The site on this ArsR/SmtB family transcription factor from Lactobacillaceae poses a mixed chemical problem. Nonpolar helical surface lies beside a polar loop, with glutamines and charges of both signs close by, so a binder has to cover greasy side chains without stranding polar ones. The binder here was an antibody Fv. Nothing was measured: all structures and outcomes came from prediction.

Target sequence: MKKQTQATEASINVFKALADPIRLAIIRYLRQHDQALSCGEIGQAMQISKTSGSYHFKILQEAGLITVRKVGREKFVKLDRVTFDHYLIHFWQNL

Starting Fv: VH: QVQLVQSGAEVKKPGSSVKVSCKASGGISLNQPTSWVRQAPGQGLEWMGGIIKSVDYENYAQKFQGRVTITADESSAYMELSSLRSEDTAVYYCATLVPRKGMAVMAYWGQGTLVTVSS VL: DIQMTQSPSTLSASVGDRVTITCRASQNVDDYLAWYQQKPGKAPNLLIYKADNLFTGVPSRFSGSGSGTEFTLTISSLQPDDLATYYCQQGADGNTFGQGTKVEVK

Predicted starting complex, target first:
């Protein structure tokens, strides 16, 4: 079914986004602060380049794991818990 | 006022290892990002690596990759540098990063630990 | 890697003088620039973050300015307590420090 194929592709994208130690650390850092944080703060806390940070935020955003809000020149990122709950909380049962 | 207290000076032979400790006191939590920075005599500051213990993350400068290991426990951070050379003679600092206006800044520094590598 | 170049390398000034130190980045670092003071035998202390923000407890005679590739630390009236080496540091792409500017008293 077309609906099941789209759900499978979305699930694959979520797991691909999580299959990276830097992206997992970004997610944990955001969860620990429980608020939107600037990309600059995260990049400096993790001591990663602006280019590397942008690459990781793009992957997380495209998987729906974060939302991005632009305020002036700065981008603020926040976890999207709904995506985690939809694809991960009952993963075994949904296979 | 320094709230990070580092271990004492050390004298090491080439080829050996050194492990420098950094203990948080007062209101400083080692769950915050912690960096290690060194300074050779008469030289500038050089970032070596950092750790965010609460999220199980370490990152190292390319120059030190393979020789440096940064770890932490509930009260202390540690930097171990192996295969020491005379060029590794330096003062080693730990520093914690705090959030300010969308940056994480190295706001609190340890007093430094002199490591001398000589034969 | 972004290289940070400070000028001058050494500066001699009298108490009360206005002191200006410059820092040039090899690439755009926006405003992710910090300034540190290091007194002889002591750890660095954060003075300025995000190019022009004074860190807590830093005297108002210190100020920062600039963006992109050109930055300035200014001490409006040099005090004896300001005898130190000053470092800039970019935080836009990893972490690199300038080579330092040593401020001496005439």
């Amino acid at each position: 079914m077309k609906k099941q194929t789209q759900a499978t592709e979305a699930s694959i994208n979520v797991f691909k986004a999580l299959a990276d130690p830097i992206r997992l650390a970004i997610i944990r850092y955001l969860r620990q602060h429980d608020q939107a944080l600037s990309c600059g703060e995260i990049g400096q806390a993790m001591q990663i380049s602006k280019t590397s940070g942008s690459y990781h935020f793009k992957i997380l955003q495209e998987a729906g794991l974060i939302t991005v809000r632009k305020v002036g020149r700065e981008k603020f990122v926040k976890l999207d818990r709904v995506t985690f709950d939809h694809y991960l909380i009952h993963f075994w049962q949904n296979l | 006022q320094v709230q990070l207290v580092q271990s004492g000076a050390e004298v090491k032979k080439p080829g050996s290892s050194v492990k420098v400790s950094c203990k948080a006191s007062g209101g400083i939590s080692l769950n915050q990002p912690t960096s290690w920075v060194r300074q050779a005599p008469g030289q500038g500051l050089e970032w070596m690596g950092g750790i965010i213990k609460s999220v199980d993350y370490e990152n190292y400068a390319q120059k030190f990759q393979g020789r440096v290991t940064i770890t932490a426990d509930e009260s202390s951070a540690y930097m171990e540098l192996s295969s020491l050379r005379s060029e590794d003679t330096a003062v080693y600092y730990c520093a914690t990063l705090v959030p300010r206006k969308g940056m994480a800044v190295m706001a609190y520094w340890g007093q430094g630990t002199l490591v001398t590598v000589s034969s | 890697d972004i290289q940070m170049t400070q000028s001058p390398s050494t500066l001699s000034a009298s108490v009360g003088d206005r002191v200006t130190i410059t820092c040039r980045a090899s690439q755009n670092v926006d405003d992710y620039l910090a300034w540190y003071q290091q007194k002889p035998g002591k750890a660095p202390n954060l003075l300025i973050y995000k190019a022009d923000n004074l860190f807590t407890g830093v005297p108002s005679r210190f100020s920062g300015s600039g963006s992109g590739t050109e930055f300035t630390l200014t001490i409006s009236s040099l005090q004896p307590d300001d005898l130190a080496t000053y470092y800039c540091q970019q935080g836009a792409d990893g972490n690199t420090f300038g080579q330092g500017t040593k401020v001496e008293v005439k």

Numbering runs sequentially along each chain, with no antibody scheme. Binder residues are labelled heavy or light. Each mutant was built on the best design so far, called the reference, and compared with it.

## Mutant 1: light A92Q

Light A92, in CDR-L3, made a backbone-to-backbone hydrogen bond with target K50. With A92Q, the predicted hold on the target was neither firmer nor looser, and the reference stood. The glutamine only grazed target K50, and the salt bridge from light D30 to that lysine disappeared. The contacts do not explain why these losses cost so little.

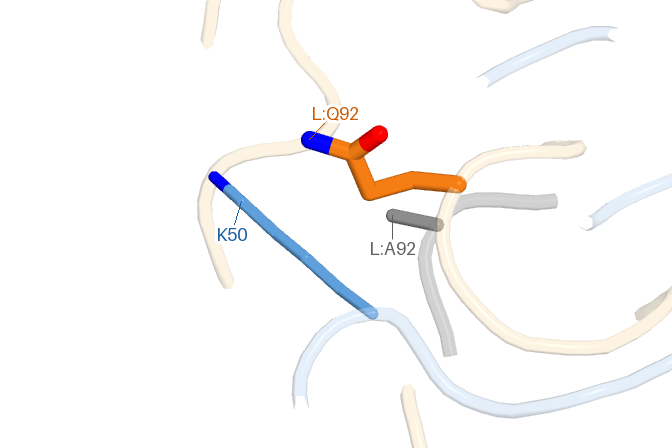
Light A92Q beside target K50, with the old side chain gray, the new one orange and target residues blue. The close-ups each come from a single predicted structure, whose polar contacts are dashed; a bond that most other predictions lack is treated as absent in the text.

## Mutant 2: heavy V55W

Heavy V55, in CDR-H2, lay against target R28 and Y29, and its backbone hydrogen-bonded to R28. The mutant carrying V55W fell far short of the reference in predicted binding. No reliable pose emerged, so its contacts could not be read. An indole was probably too large for this spot against the helix.

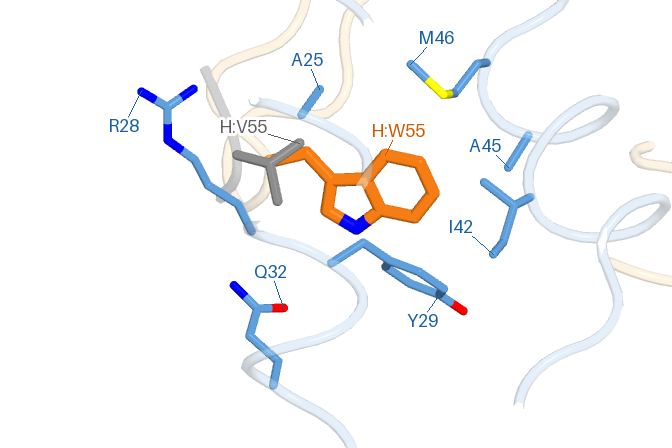
Heavy V55W among target A25, R28, Y29 and Q32.

## Mutant 3: heavy V55P + light D93G

This pair replaced the same valine and light D93, which rested on target S49 from CDR-L3. The mutant was predicted to engage the target far less strongly than the reference, and its placement was uncertain. Proline restricts the backbone and removes its NH, while glycine loosens it. Either could have disturbed a loop.

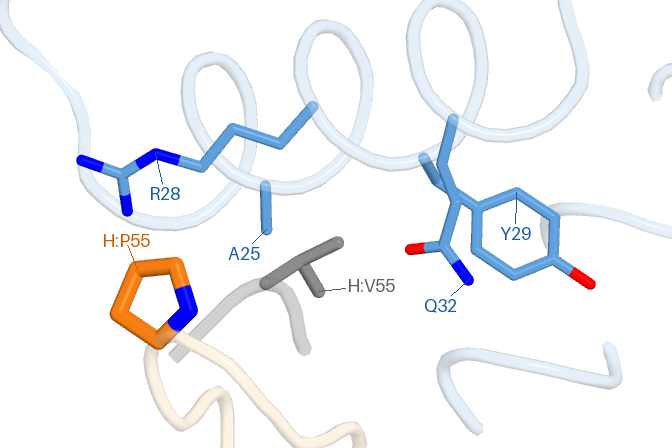
Heavy V55P laid onto the reference's pose, near target A25, R28, Y29 and Q32.

## Mutant 4: heavy Y57F + light A92N

Heavy Y57, in CDR-H2, covered target A25 and M46 and hydrogen-bonded to the M46 backbone; light A92 bonded to the backbone of target K50. Adopting Y57F + A92N would have left predicted binding about level, so neither was kept.

The phenylalanine spread over target I22, A25, M46 and I48, and the asparagine preserved the backbone bond. Heavy S35 and L97 gained contact with target Q47, while heavy G102 lost its bonds to target S38 and E41. Wider nonpolar packing may have offset the missing hydroxyl.

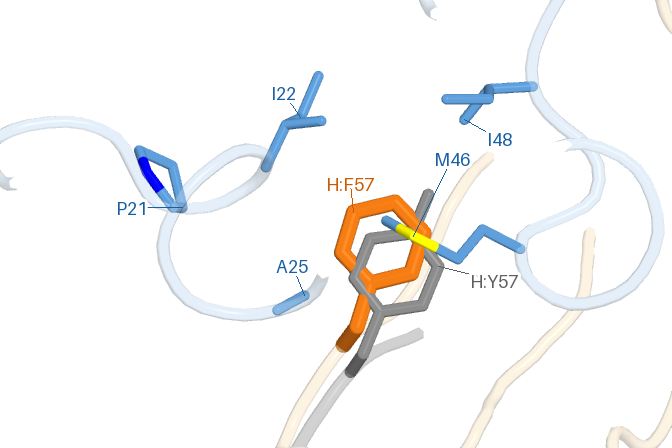
Heavy Y57F near target I22, A25, M46 and I48.

## Mutant 5: heavy Y57I

Here the tyrosine over target A25 and M46 became a branched aliphatic residue. Y57I seemed to diminish predicted affinity sharply, and no dependable pose was found. Since phenylalanine had been tolerated, the likelier deficit was the ring's reach and flat face, not the hydroxyl.

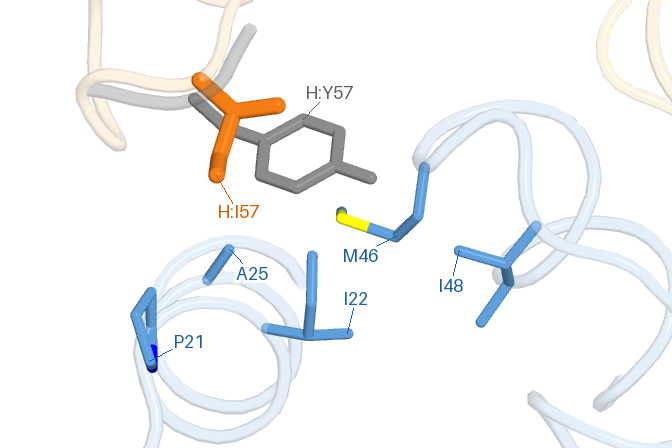
Heavy Y57I near target I22, A25, M46 and I48.

## Mutant 6: heavy A104P

Heavy A104, in CDR-H3, touched target Q44 and A45 and hydrogen-bonded to Q44 through its backbone. The computed change in binding for A104P was a decrease. Proline packed against target E41, Q44 and A45, but the hydrogen bond vanished, as did the contact of heavy I52 with target Y29. Proline's lack of a backbone NH plausibly accounted for the loss.

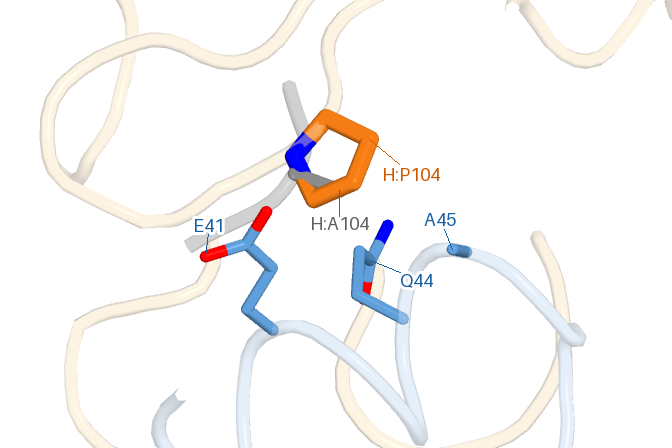
Heavy A104P against target E41, Q44 and A45.

## Mutant 7: heavy I52W

Heavy I52, in CDR-H2, sat on target Y29, A45 and M46. The modelled grip of I52W was about as firm as that of the reference, which stayed. Tryptophan covered the same residues. Nearby, heavy Y57 reached target I22, but heavy S54 and G102 lost hydrogen bonds to target Q32 and S38. The extra bulk apparently fitted, at the price of small shifts elsewhere.

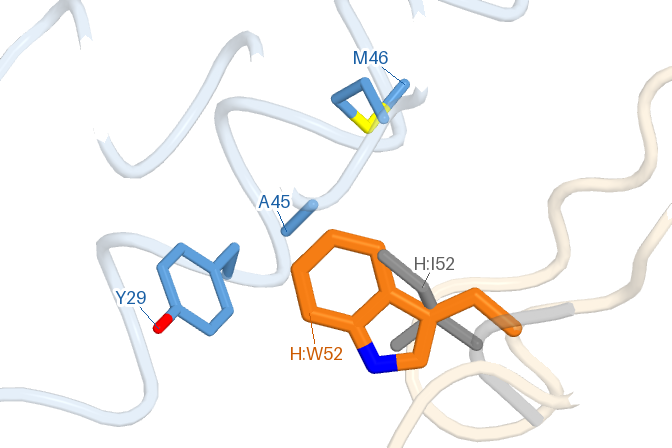
Heavy I52W over target Y29, A45 and M46.

## Mutant 8: light K50I

Light K50, in CDR-L2, formed a salt bridge with E74 on a target strand. The binder bearing K50I underperformed the reference in predicted binding. Isoleucine made no lasting contact with the target, which suggests that the charge pair had been contributing.

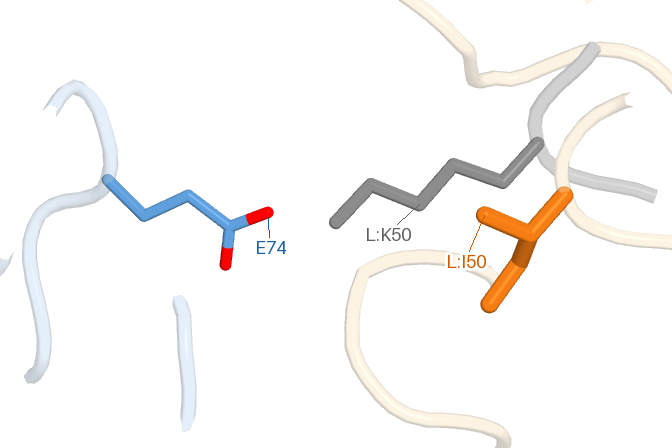
Light K50I opposite target E74.

## Mutant 9: heavy Y57M

This edit put a flexible, sulfur-containing chain in place of the ring on target A25 and M46. Y57M was expected to bind far more weakly than the reference, and it gave no trustworthy pose. With isoleucine also failing, hydrophobicity alone appeared insufficient here; the tolerated residues were both aromatic.

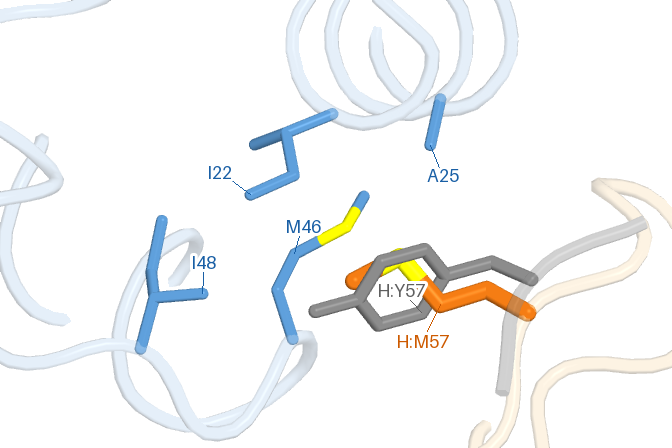
Heavy Y57M near target I22, A25, M46 and I48.

## Mutant 10: heavy N59L + heavy M106Y

Heavy N59, in CDR-H2, hydrogen-bonded to the backbone of target M46 and Q47, whereas heavy M106, in CDR-H3, had no steady contact. Had N59L + M106Y gone ahead, the reference would have remained the better predicted binder.

Leucine merely leaned on target Q47, the tyrosine hydrogen-bonded to it, and heavy G102 lost its bond to target S38. Leaving the target's backbone without the asparagine's amide may have outweighed the new bond, though the edits were not separated.

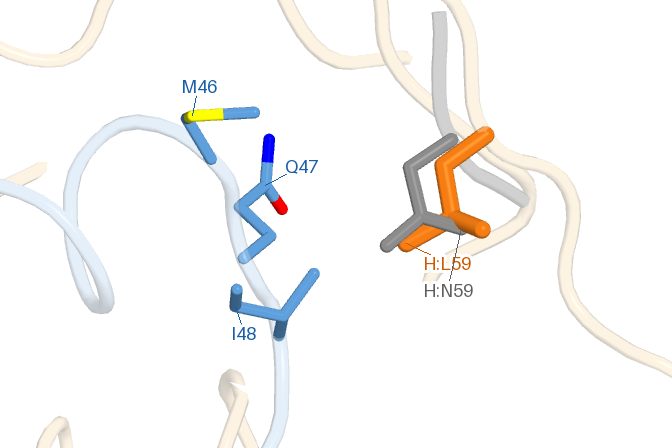
Heavy N59L beside target M46, Q47 and I48.

## Mutant 11: light N95T

Light N95, in CDR-L3, hydrogen-bonded to target Q47. N95T appeared to enhance predicted affinity, and this mutant became the reference. Threonine kept a side-chain bond to Q47 and also engaged it through the backbone. Its compact, branched shape may have set the loop better against that glutamine.

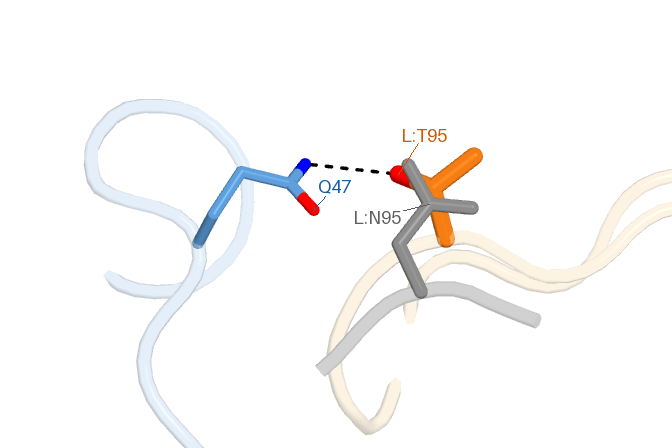
Light N95T beside target Q47.

## Mutant 12: heavy D56G

Heavy D56, in CDR-H2, only brushed target R28. For D56G, the calculation showed essentially no change in binding, and the edit was dropped. Glycine made no persistent contact. Despite the opposite charges, the aspartate seemed to have been contributing little.

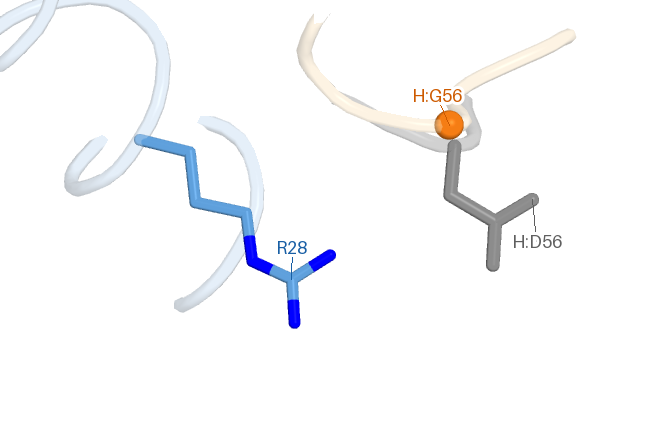
Heavy D56G near target R28.

## Mutant 13: heavy V55A + light G94P

In the reference, heavy V55 lay on target R28 and Y29, and light G94, in CDR-L3, scarcely reached target Q47 and I48. V55A + G94P had a firmer predicted hold, and both edits were carried forward.

Alanine settled against target A25 and Y29, while proline lay along target Q47, I48 and S49. Heavy S54 gained packing on target Q32, and light D93 bonded to the backbone of target K50. A smaller side chain may have let CDR-H2 sit closer, and proline may have stiffened CDR-L3, but neither was tested alone.

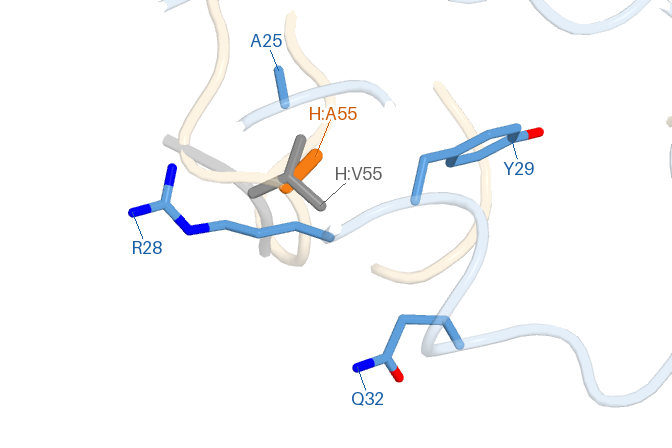
Heavy V55A among target A25, R28, Y29 and Q32.

## Mutant 14: heavy A55Y + light P94V

These edits replaced the alanine on target A25 and Y29 and the proline along target Q47 to S49. The resulting Fv trailed the reference by a wide margin in predicted binding, with no convincing pose. Crowding by tyrosine would echo the tryptophan result at heavy 55, although losing the proline could also have mattered.

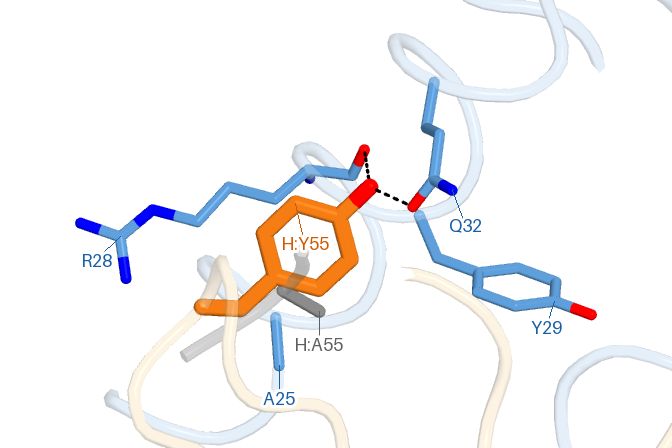
Heavy A55Y among target A25, R28, Y29 and Q32.

## Mutant 15: heavy M103R

Heavy M103, in CDR-H3, rested on target Q44. M103R was predicted to engage the target more strongly than the reference, and took its place. Arginine retained that packing and added a salt bridge to target E74. Heavy A104 gained contact with target E41 and A45, and light Y32 with Q44, while light D93 and P94 gave up some hold on the target loop. The likely advantage was a long chain that both covered the glutamine and delivered charge to the glutamate.

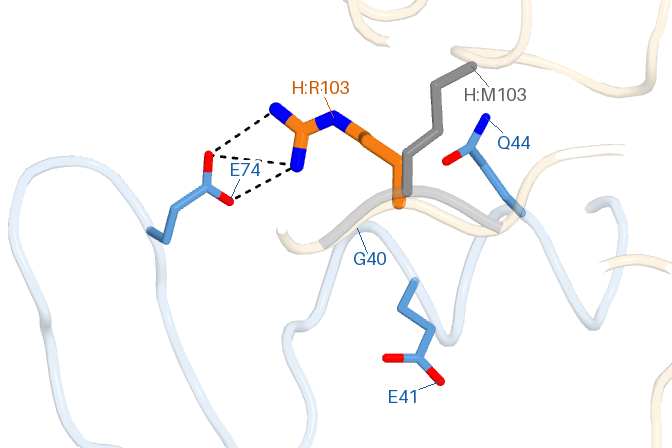
Heavy M103R near target E41, Q44 and E74.

## Mutant 16: heavy R103K + light K50L

Heavy R103 and light K50 both formed salt bridges with target E74, and the arginine also covered target Q44. Accepting R103K + K50L would have lowered predicted binding, so the reference was retained.

The new lysine stayed on target Q44 without bridging to E74, and leucine found no stable partner. Heavy P99 and A104 also lost contact with target E41. Leaving E74 unpaired was the probable cause, in line with light K50I, but the share due to R103K was unresolved.

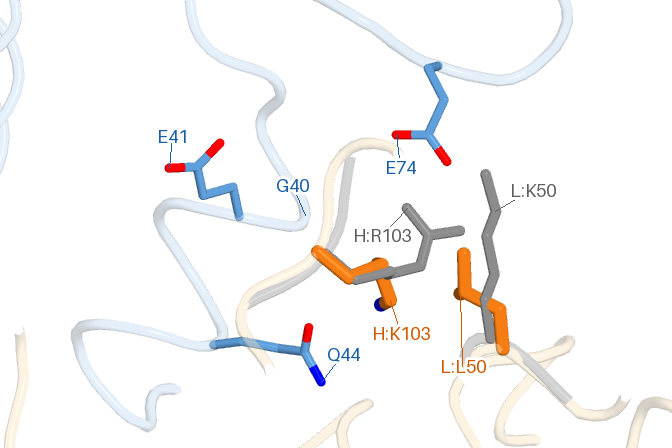
Heavy R103K + light K50L near target E41, Q44 and E74.

## The design and the site

The best design overall was mutant 15, carrying heavy V55A + heavy M103R + light G94P + light N95T. Its predicted binding was far better than the start's, and its interface was modelled with confidence.

Final Fv: VH: QVQLVQSGAEVKKPGSSVKVSCKASGGISLNQPTSWVRQAPGQGLEWMGGIIKSADYENYAQKFQGRVTITADESSAYMELSSLRSEDTAVYYCATLVPRKGRAVMAYWGQGTLVTVSS VL: DIQMTQSPSTLSASVGDRVTITCRASQNVDDYLAWYQQKPGKAPNLLIYKADNLFTGVPSRFSGSGSGTEFTLTISSLQPDDLATYYCQQGADPTTFGQGTKVEVK

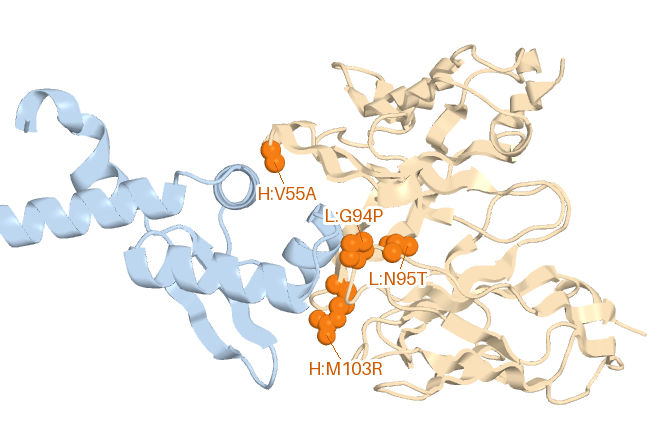
The whole final complex, with the target pale blue, the binder pale orange and side chains that differ from the start as orange spheres.

On the helical patch formed by target A25, Y29, A45 and M46, the predictions favored an aromatic ring at heavy 57, a small side chain at heavy 55 and a hydrophobe at heavy 52, where extra size brought nothing. Along the target loop, they favored polar partners: asparagine at heavy 59 for the backbone, and threonine at light 95 for Q47. Proline at light 94 belonged with these, though its benefit was seen only alongside heavy V55A. Target Q44 was best served by a backbone bond from heavy 104, and target E74 by arginine at heavy 103 together with lysine at light 50.

The predictions argued against large aromatics at heavy 55, aliphatic replacements at heavy 57, proline at heavy 104 and nonpolar residues at light 50. Less certainly, because they came in paired edits, they also disfavored proline at heavy 55 and leucine at heavy 59.